The target is the transmembrane protein 256 homolog from Magnoliopsida.

Target sequence (its residues carry no prefix): MDPRLWHKVAALSALGLGSYGAHGFKPKNPSYKEVWHTASLYHLVHTAALLAAPITSRPNIFGGLLTTGIVTFSGTCYAVAYLEDRTYSRLAPIGGFAFIGAWASLLF

Starting antibody Fv and initial reference (H: heavy, L: light, each numbered sequentially): VH: QVQLQESGPGLVKPSQTLSLTCSFSGFSLSIFFPDVGWIRQPSGKGLEWLAHIDDLGLLLYNPSLKSRLTISKDTSKNQVSLKITSVTAADTAVYFCARDLGFGLFLDDWGQGTLVTVSS VL: DIQMTQSTSSLSASVGDRVTITCRASQDHYHEVSWYQQKPGKAVKLLIYYSGVLQSGVPSRFSGSGSGTDYTLTISSLQQEDFATYFCLQDSGNYDTFGQGTKLEIK

The predicted pose of the binder on its target:
């Protein structure tokens, strides 16, 4: 897969999903907007960090773990909020650990 | 070890609002506020799940009681509160709070419970 | 709405017996079941989560199994401290539902 395409997909999806959350997402339980907001926040923050991966000491590890975190944490939270069903919410901590691992990789 | 303790009024008159507080004490390595569920048990009866609040701000309520329930948290005091409006004798029960480790999937640490009686 | 039914409200057994407590969901929904033990004067204790995973500190004689609508808690060799009331819980995705409870008594 083209690494440049992946960064573009991550950035565009973050902007699109953030815009949908602000304007189009109208859940029956309003507190799911908070879940969507957290998903969007982490998606955007770690997408920005992903753009910096090539200048880090371990770009493949840092970028790979960030991408894993975006897909598993933010992706899970988006799905939970959209479906208003937390059945698979246990997948979110896996993404959280991936984020922690990504940032920790900069220490070595 | 995290400890949960419920506090409540003991006695509440019908039609009033019942307010409960769950306080956390003990050691925690996590800077995350725990997810909390509320459960009640009328004398001689089973457990009834009432409400849930998590660290993402998600609020879930028992559908049969939703209009009467409000759950909230105060992270500065390590407390979660539950309010039940317009109480009747049917709301007389032991009320428990419990830590929810799996986003509402299971309740791994429970308080000892506090009895609330609704009587005139 | 998902309802959880524990059809046996009381069960008598002797120390050393193998005991099985059942819980049935009203719908086949992909949801996880957890099992709880309640004794008078003690905090409610989580035994089994995710239908079959043993909580830390719980003796290995406890086991859980099941899928779809039918779930079981099994105690392979009953001990004196196991006499208690047992509840199942299912997360429907938006709310939790307890079974009615099964009281395990000394025969």
């Amino acid at each position: 897969m083209d690494p440049r395409l992946w960064h573009k997909v991550a950035a565009l999806s973050a902007l699109g999903l953030g815009s949908y959350g602000a304007h189009g997402f109208k859940p029956k339980n309003p507190s799911y907007k908070e879940v969507w907001h957290t998903a969007s926040l982490y998606h955007l923050v770690h997408t920005a960090a992903l753009l910096a991966a090539p200048i880090t000491s371990r770009p493949n590890i840092f970028g790979g773990l960030l991408t894993t975190g975006i897909v598993t944490f933010s992706g899970t939270c988006y799905a939970v909020a959209y479906l208003e069903d937390r059945t698979y919410s246990r997948l979110a901590p896996i993404g959280g650990f991936a984020f922690i691992g990504a940032w920790a990789s900069l220490l070595f | 070890q995290v400890q949960l303790q419920e506090s409540g009024p003991g006695l509440v008159k019908p039609s009033q609002t019942l307010s409960l507080t769950c306080s956390f004490s003990g050691f925690s390595l996590s800077i995350f506020f725990p997810d909390v569920g509320w459960i009640r048990q009328p004398s001689g009866k089973g457990l009834e799940w009432l409400a849930h609040i998590d660290d993402l701000g998600l609020l879930l309520y028992n559908p049969s009681l939703k209009s009467r329930l409000t759950i909230s948290k105060d992270t500065s005091k390590n407390q979660v509160s539950l309010k039940i409006t317009s109480v009747t004798a049917a709301d007389t029960a032991v009320y428990f709070c419990a830590r929810d480790l799996g986003f509402g999937l299971f309740l791994d640490d429970w308080g000892q419970g506090t009895l609330v009686t609704v009587s005139s | 709405d998902i309802q959880m039914t524990q059809s046996t409200s009381s069960l008598s057994a002797s120390v050393g017996d193998r005991v099985t407590i059942t819980c049935r969901a009203s719908q086949d929904h992909y949801h996880e079941v957890s099992w709880y033990q309640q004794k008078p004067g003690k905090a409610v204790k989580l035994l089994i989560y995710y239908s079959g995973v043993l909580q830390s500190g719980v003796p290995s004689r406890f086991s859980g199994s099941g899928s779809g609508t039918d779930y079981t808690l099994t105690i392979s060799s009953l001990q004196q401290e196991d006499f208690a009331t047992y509840f199942c819980l299912q997360d429907s995705g938006n709310y939790d539902t307890f079974g009615q409870g099964t009281k395990l008594e000394i025969k």

All structures and outcomes here are computed predictions, and none is confirmed by experiment.

If we make H:L58Y and L:Y50E, do we lose affinity? Yes, predicted affinity falls sharply, and the reference stays. In the reference, H:Leu58 in CDR-H2 rests against Ser31, Tyr32 and Val35 on a target helix, while L:Tyr50 grazes Arg90. The mutant cannot be placed reliably. A ring may be too bulky at H:58, but either substitution could be responsible.

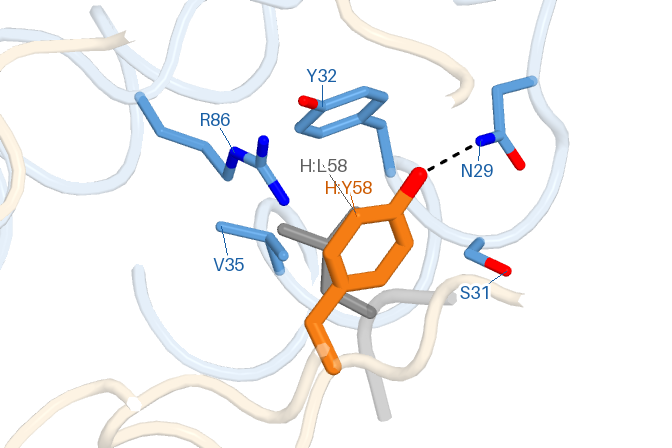
H:L58Y near Ser31, Tyr32 and Val35, with the old side chain gray, the new one orange and target residues blue. These views use one predicted model apiece and draw its polar contacts as dashes; the discussion ignores those that don't recur across predictions.

Should the mutant with H:F33Y, H:G57N, L:D91R and L:G93P bind worse than the reference? No, it is predicted to bind better and becomes the reference. H:Asn57 now lies against Glu34, while H:33 stays off the target. In CDR-L3, L:Pro93 keeps the backbone hydrogen bond to Arg86 and adds contact with Asp85. L:Arg91 trades a salt bridge with Arg86 for a like-charge contact, but the backbones of L:Ser92 and L:Tyr95 gain hydrogen bonds to that arginine, which may outweigh the cost.

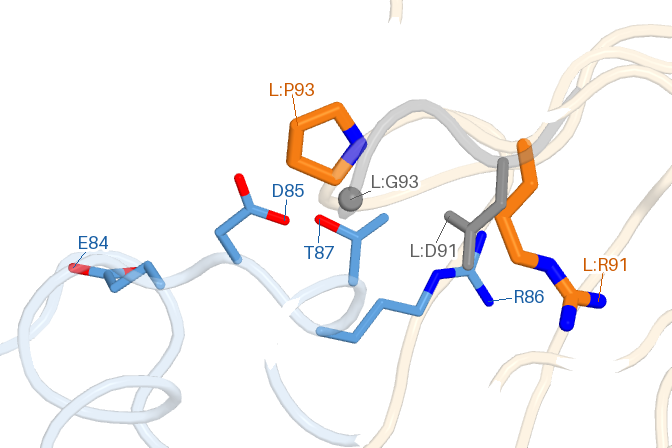
L:G93P and L:D91R beside Asp85 and Arg86.

What is the expected affinity change for H:L56W, L:E32H and L:Y95K? A large decrease, so the reference stands. H:Leu56 sits against Val35 and Thr38, L:Glu32 pairs with Arg90, and the L:Tyr95 backbone bonds to Arg86. No dependable pose emerges for the mutant. Tryptophan may crowd the helix, or lysine may add too much positive charge near Arg86.

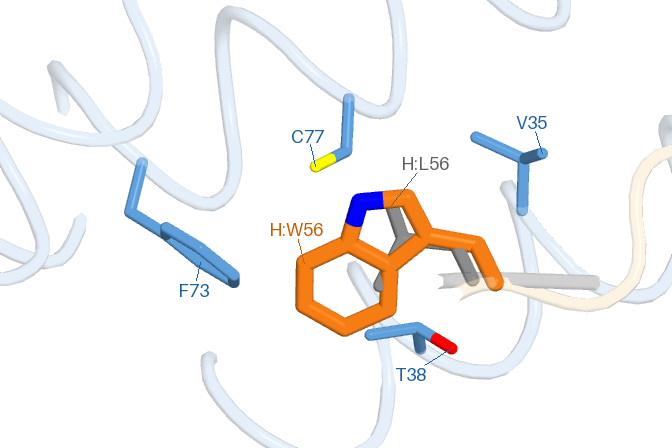
H:L56W with Val35, Thr38, Phe73 and Cys77.

If we make H:N57R, H:L58V and H:F103L, does predicted affinity drop? Yes, it falls, and we keep the reference. H:Arg57 leaves Glu34 despite its opposite charge, H:Val58 keeps Tyr32 but loses Ser31, and H:Leu103 in CDR-H3 gives up the ring's contact with Pro93. The binder shifts, gaining some contacts but breaking the L:Glu32 salt bridge to Arg90. The smaller hydrophobic side chains may fill their sites less well.

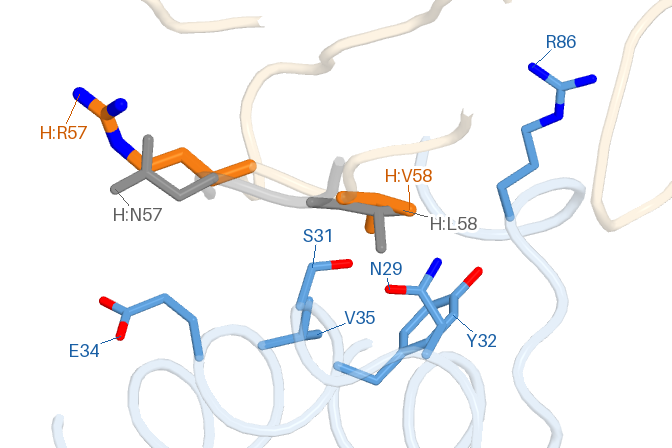
H:L58V and H:N57R near Ser31, Tyr32 and Glu34.

Should H:L59F, L:Y50Q and L:S92P be expected to weaken binding? Yes, the mutant is predicted to bind worse and is set aside. H:Phe59 keeps leucine's backbone bonds to Asn29 and Ser31, while L:Gln50 loses a faint contact with Arg90. L:Pro92 no longer bonds to Arg86, neighbouring L:Pro93 loses its bond too, and the L:Glu32 salt bridge goes. Proline at L:92 plausibly distorts the loop around Arg86.

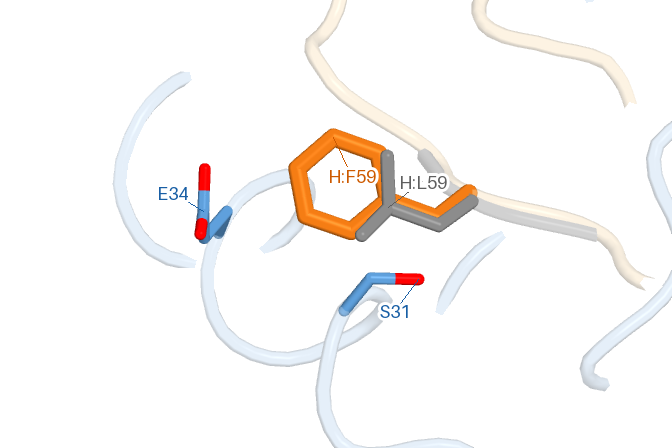
H:L59F beside Ser31 and Glu34.

What affinity change is expected from H:N57D and L:R91H? A decrease, leaving the reference in place. H:Asp57 still touches Glu34 but now sets one negative charge against another, a likely penalty. L:His91 removes a like-charge pairing with Arg86, along with most of that contact.

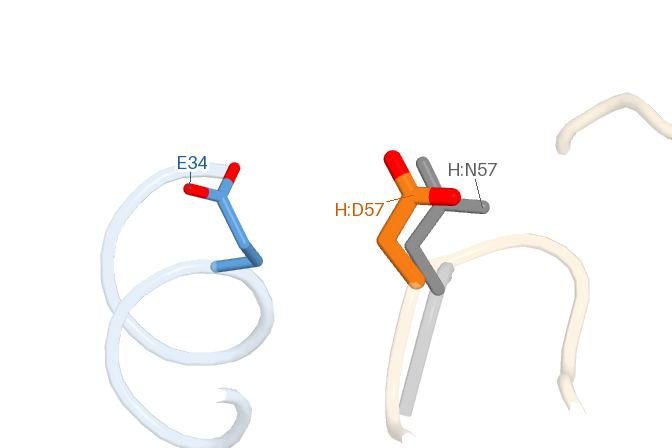
H:N57D beside Glu34.

If we make L:S92G and L:Y95S, do we lose affinity? No, we gain predicted affinity, and this mutant becomes the reference. Both positions bond to Arg86 through the backbone before and after, so those bonds do not need the original side chains. L:Tyr30 gains contact with Thr87. Smaller residues may let CDR-L3 settle more comfortably, though the contacts explain little.

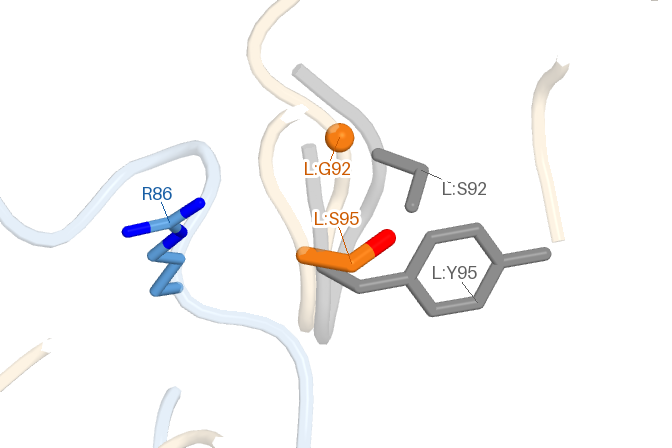
L:S92G and L:Y95S around Arg86.

Should the mutant with H:I31T, H:V36I, H:L105I and L:R91H bind worse? No, it is predicted to bind about as well as the reference, which stays. H:31 loses a faint touch on Ile100, H:105 loses Arg90, and H:36 remains off the target. L:His91 lies against Arg86 without the charge conflict. Its tolerance here suggests that H:Asp57 was the liability when the two came together, although the background differs.

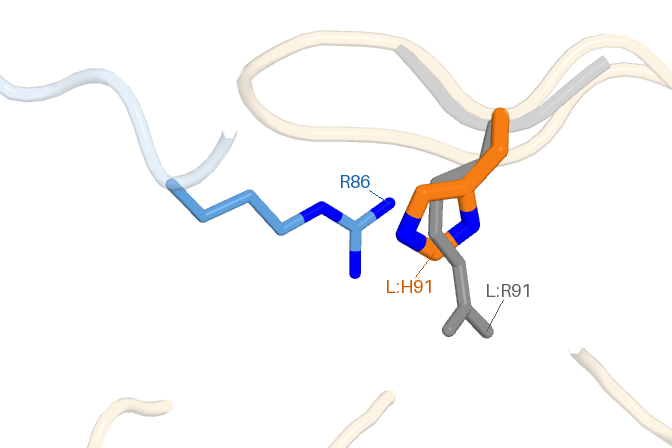
L:R91H beside Arg86.

What is the expected affinity change for H:L58K, L:Y50Q and L:S95N? A steep decrease, so none is kept. In the reference, H:Leu58 leans on Tyr32, L:Tyr50 now hydrogen-bonds to Arg90, and the L:Ser95 backbone holds Arg86. The mutant's placement is too uncertain to read contacts from. Putting a charge in leucine's hydrophobic site is one plausible cause.

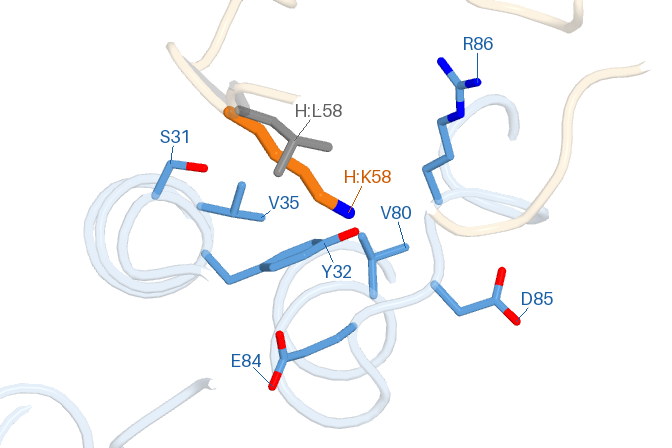
H:L58K laid onto the earlier design's pose, near Ser31, Tyr32 and Val35.

If we make H:L56Y, H:F103M, L:Y30F and L:S95T, is predicted affinity lost? Yes, it falls, and the reference holds. H:Tyr56 adds Phe73 to its contacts with Val35 and Thr38, L:Phe30 reaches beyond Thr87 to Tyr88 and Arg90, and L:Thr95 keeps its bond to Arg86. H:Met103 retains Pro93 but loses Phe97. That lost aromatic contact may matter more than the additions.

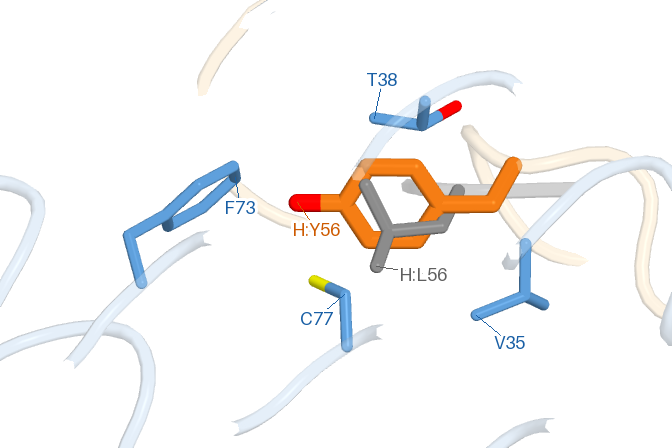
H:L56Y with Val35, Thr38, Phe73 and Cys77.

Should we expect the H:F32L and H:L58V mutant to bind worse? Yes, far worse in the prediction, and it is dropped. H:Phe32 in CDR-H1 lies against Phe97, a contact leucine does not maintain. H:Val58 still touches Tyr32, but nearby H:Leu56 loses Thr38. Weaker hydrophobic packing probably outweighs a new hydrogen bond from H:Asn57 to Glu34.

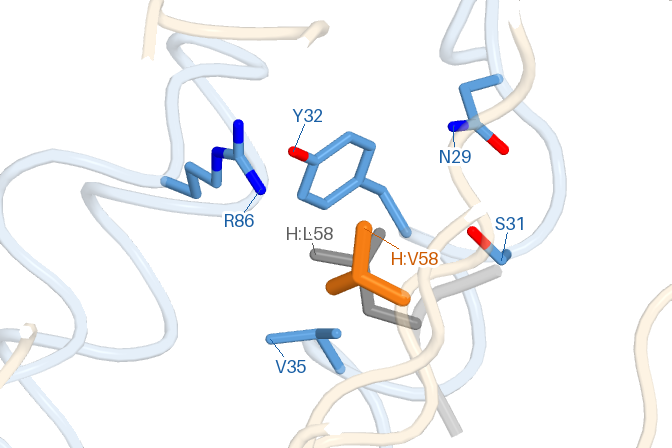
H:L58V near Ser31, Tyr32 and Val35.

What affinity change is expected from H:L60M, H:G102V, H:L105Y and L:P93H? A large decrease, and the reference stays. H:Met60 adds Tyr32 to its Arg86 contact, H:Val102 brushes Pro93, and H:Tyr105 bonds to Ser89. L:His93 bonds to Asp85 and Thr87 but gives up proline's backbone bond to Arg86, while L:Asn94 loses its bonds to Tyr32 and Glu84. The new contacts apparently cannot make up for a disturbed CDR-L3.

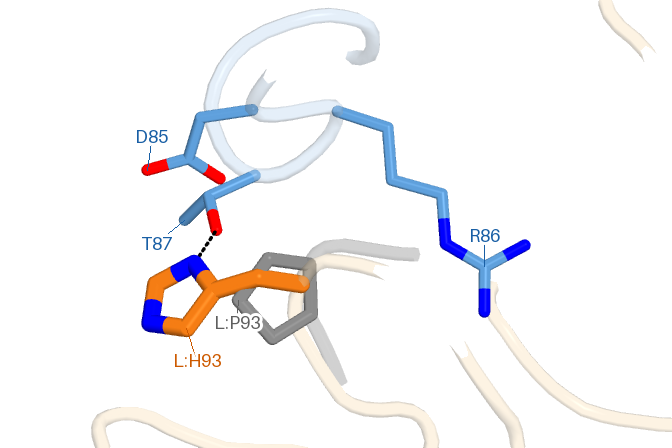
L:P93H beside Asp85, Arg86 and Thr87.

If we make H:L60F, L:E32S, L:R91T and L:G92P, do we lose affinity? Yes, predicted affinity plunges, so we keep the reference. There, H:Leu60, L:Arg91 and L:Gly92 all meet Arg86, and L:Glu32 pairs with Arg90. The mutant has no trustworthy pose. Proline at L:92 is again a suspect, though changing three neighbours of Arg86 at once obscures the cause.

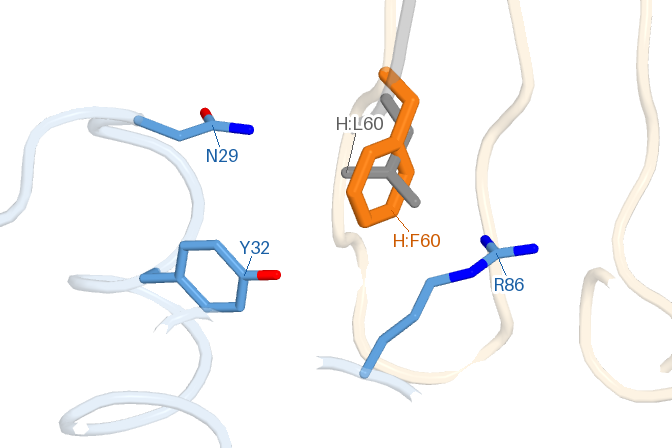
H:L60F with Asn29, Tyr32 and Arg86.

Should the mutant with H:I31T, H:N57G, L:H29I and L:E32Y bind worse? Yes, it is predicted to, and is not kept. H:Thr31 leaves Ile100, and H:Gly57 only skims Glu34. In CDR-L1, L:Ile29 cannot make histidine's hydrogen bond to Thr87, and L:Tyr32 trades the Arg90 salt bridge for contact with Thr87, which L:Tyr30 loses. These polar losses together may explain the decline.

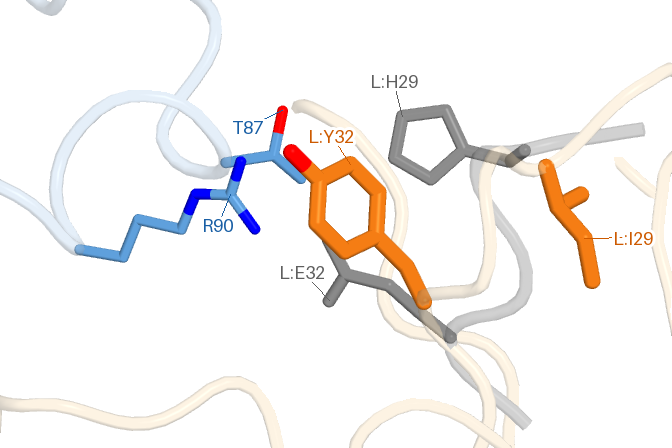
L:E32Y and L:H29I with Thr87 and Arg90.

What is the expected affinity change for H:G102V, L:Y50N, L:G92K and L:P93I? A large decrease, leaving the reference unchanged. H:102 stays off the target, and L:Asn50 loses tyrosine's hydrogen bond to Arg90. L:Lys92 and L:Ile93 still bond to Arg86, though L:93 no longer does so backbone to backbone. Added positive charge and the loss of proline's rigidity may contribute, but the contacts hardly explain so large a drop.

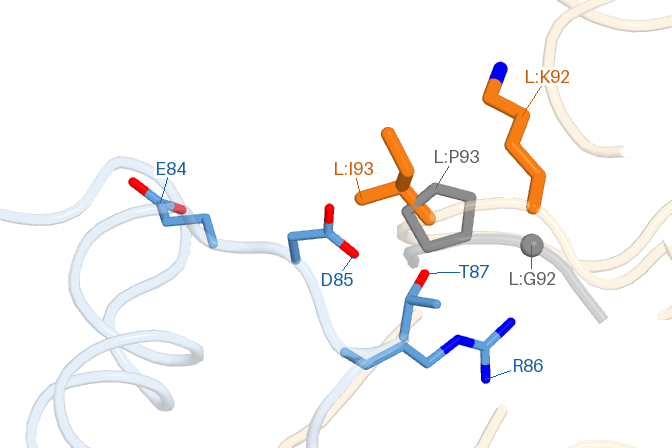
L:P93I and L:G92K near Asp85 and Arg86.

If we make H:D55Y, H:L107G and L:E32H, do we lose affinity? No, predicted affinity rises, and the mutant becomes the reference. H:Asp55 had no lasting contact, whereas H:Tyr55 bonds to the Ser89 backbone and lies against Arg90 and Pro93. H:107 stays off the target, and H:Leu56 swaps Thr38 for Cys77. L:His32 gives up the salt bridge to Arg90, which pairs with H:Asp35 in this model. The tyrosine is the likeliest source of the gain, though it is not tested alone.

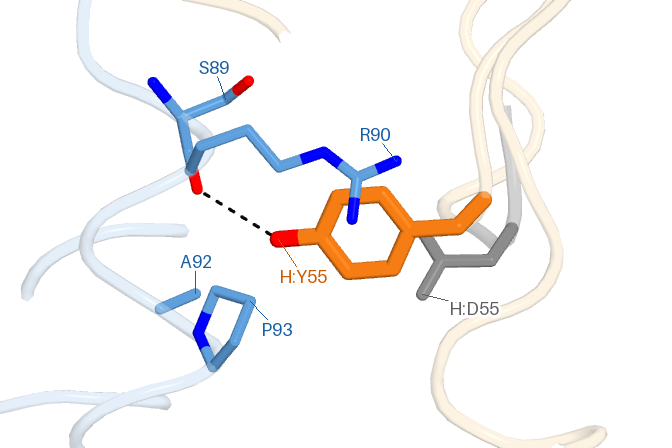
H:D55Y with Ser89, Arg90 and Pro93.

This is the best design overall, predicted with a confident interface and far better binding than the start. It carries H:F33Y, H:D55Y, H:G57N, H:L107G, L:E32H, L:D91R, L:S92G, L:G93P and L:Y95S.

Final sequence: VH: QVQLQESGPGLVKPSQTLSLTCSFSGFSLSIFYPDVGWIRQPSGKGLEWLAHIDYLNLLLYNPSLKSRLTISKDTSKNQVSLKITSVTAADTAVYFCARDLGFGLFGDDWGQGTLVTVSS VL: DIQMTQSTSSLSASVGDRVTITCRASQDHYHHVSWYQQKPGKAVKLLIYYSGVLQSGVPSRFSGSGSGTDYTLTISSLQQEDFATYFCLQRGPNSDTFGQGTKLEIK

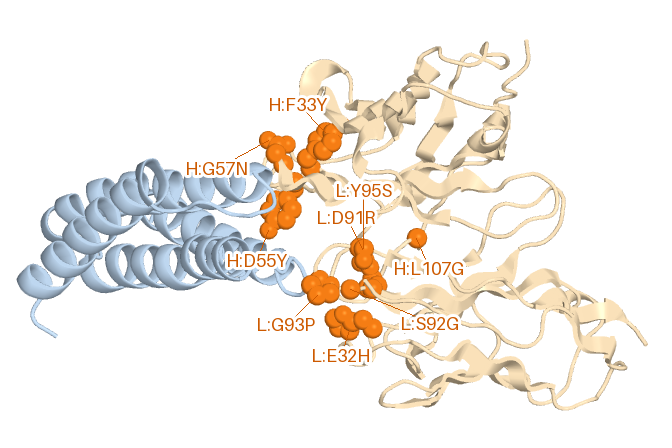
The whole final complex, with the target pale blue, the binder pale orange and side chains that differ from the start as orange spheres.

The predictions favor a binder that surrounds Arg86 with backbone hydrogen bonds from CDR-L3, using small residues at L:92 and L:95 and proline at L:93. L:Asp96 supplies a salt bridge, H:Leu60 packs alongside, and L:Asn94 bonds to Tyr32 and Glu84. Along the helix from Ser31 to Val35, they favor leucines at H:56 and H:58, neutral polar asparagine at H:57, and backbone bonds from H:59. The helix from Ser89 to Phe97 suits aromatic rings at H:32, H:55 and H:103, with an acidic partner for Arg90 that need not be L:Glu32.

Because substitutions come in groups, the cautions are inferences. The predictions argue against proline or lysine at L:92, replacing L:Pro93 or H:Leu58, large rings at H:56, a negative charge facing Glu34, and removing the rings at H:32 or H:103.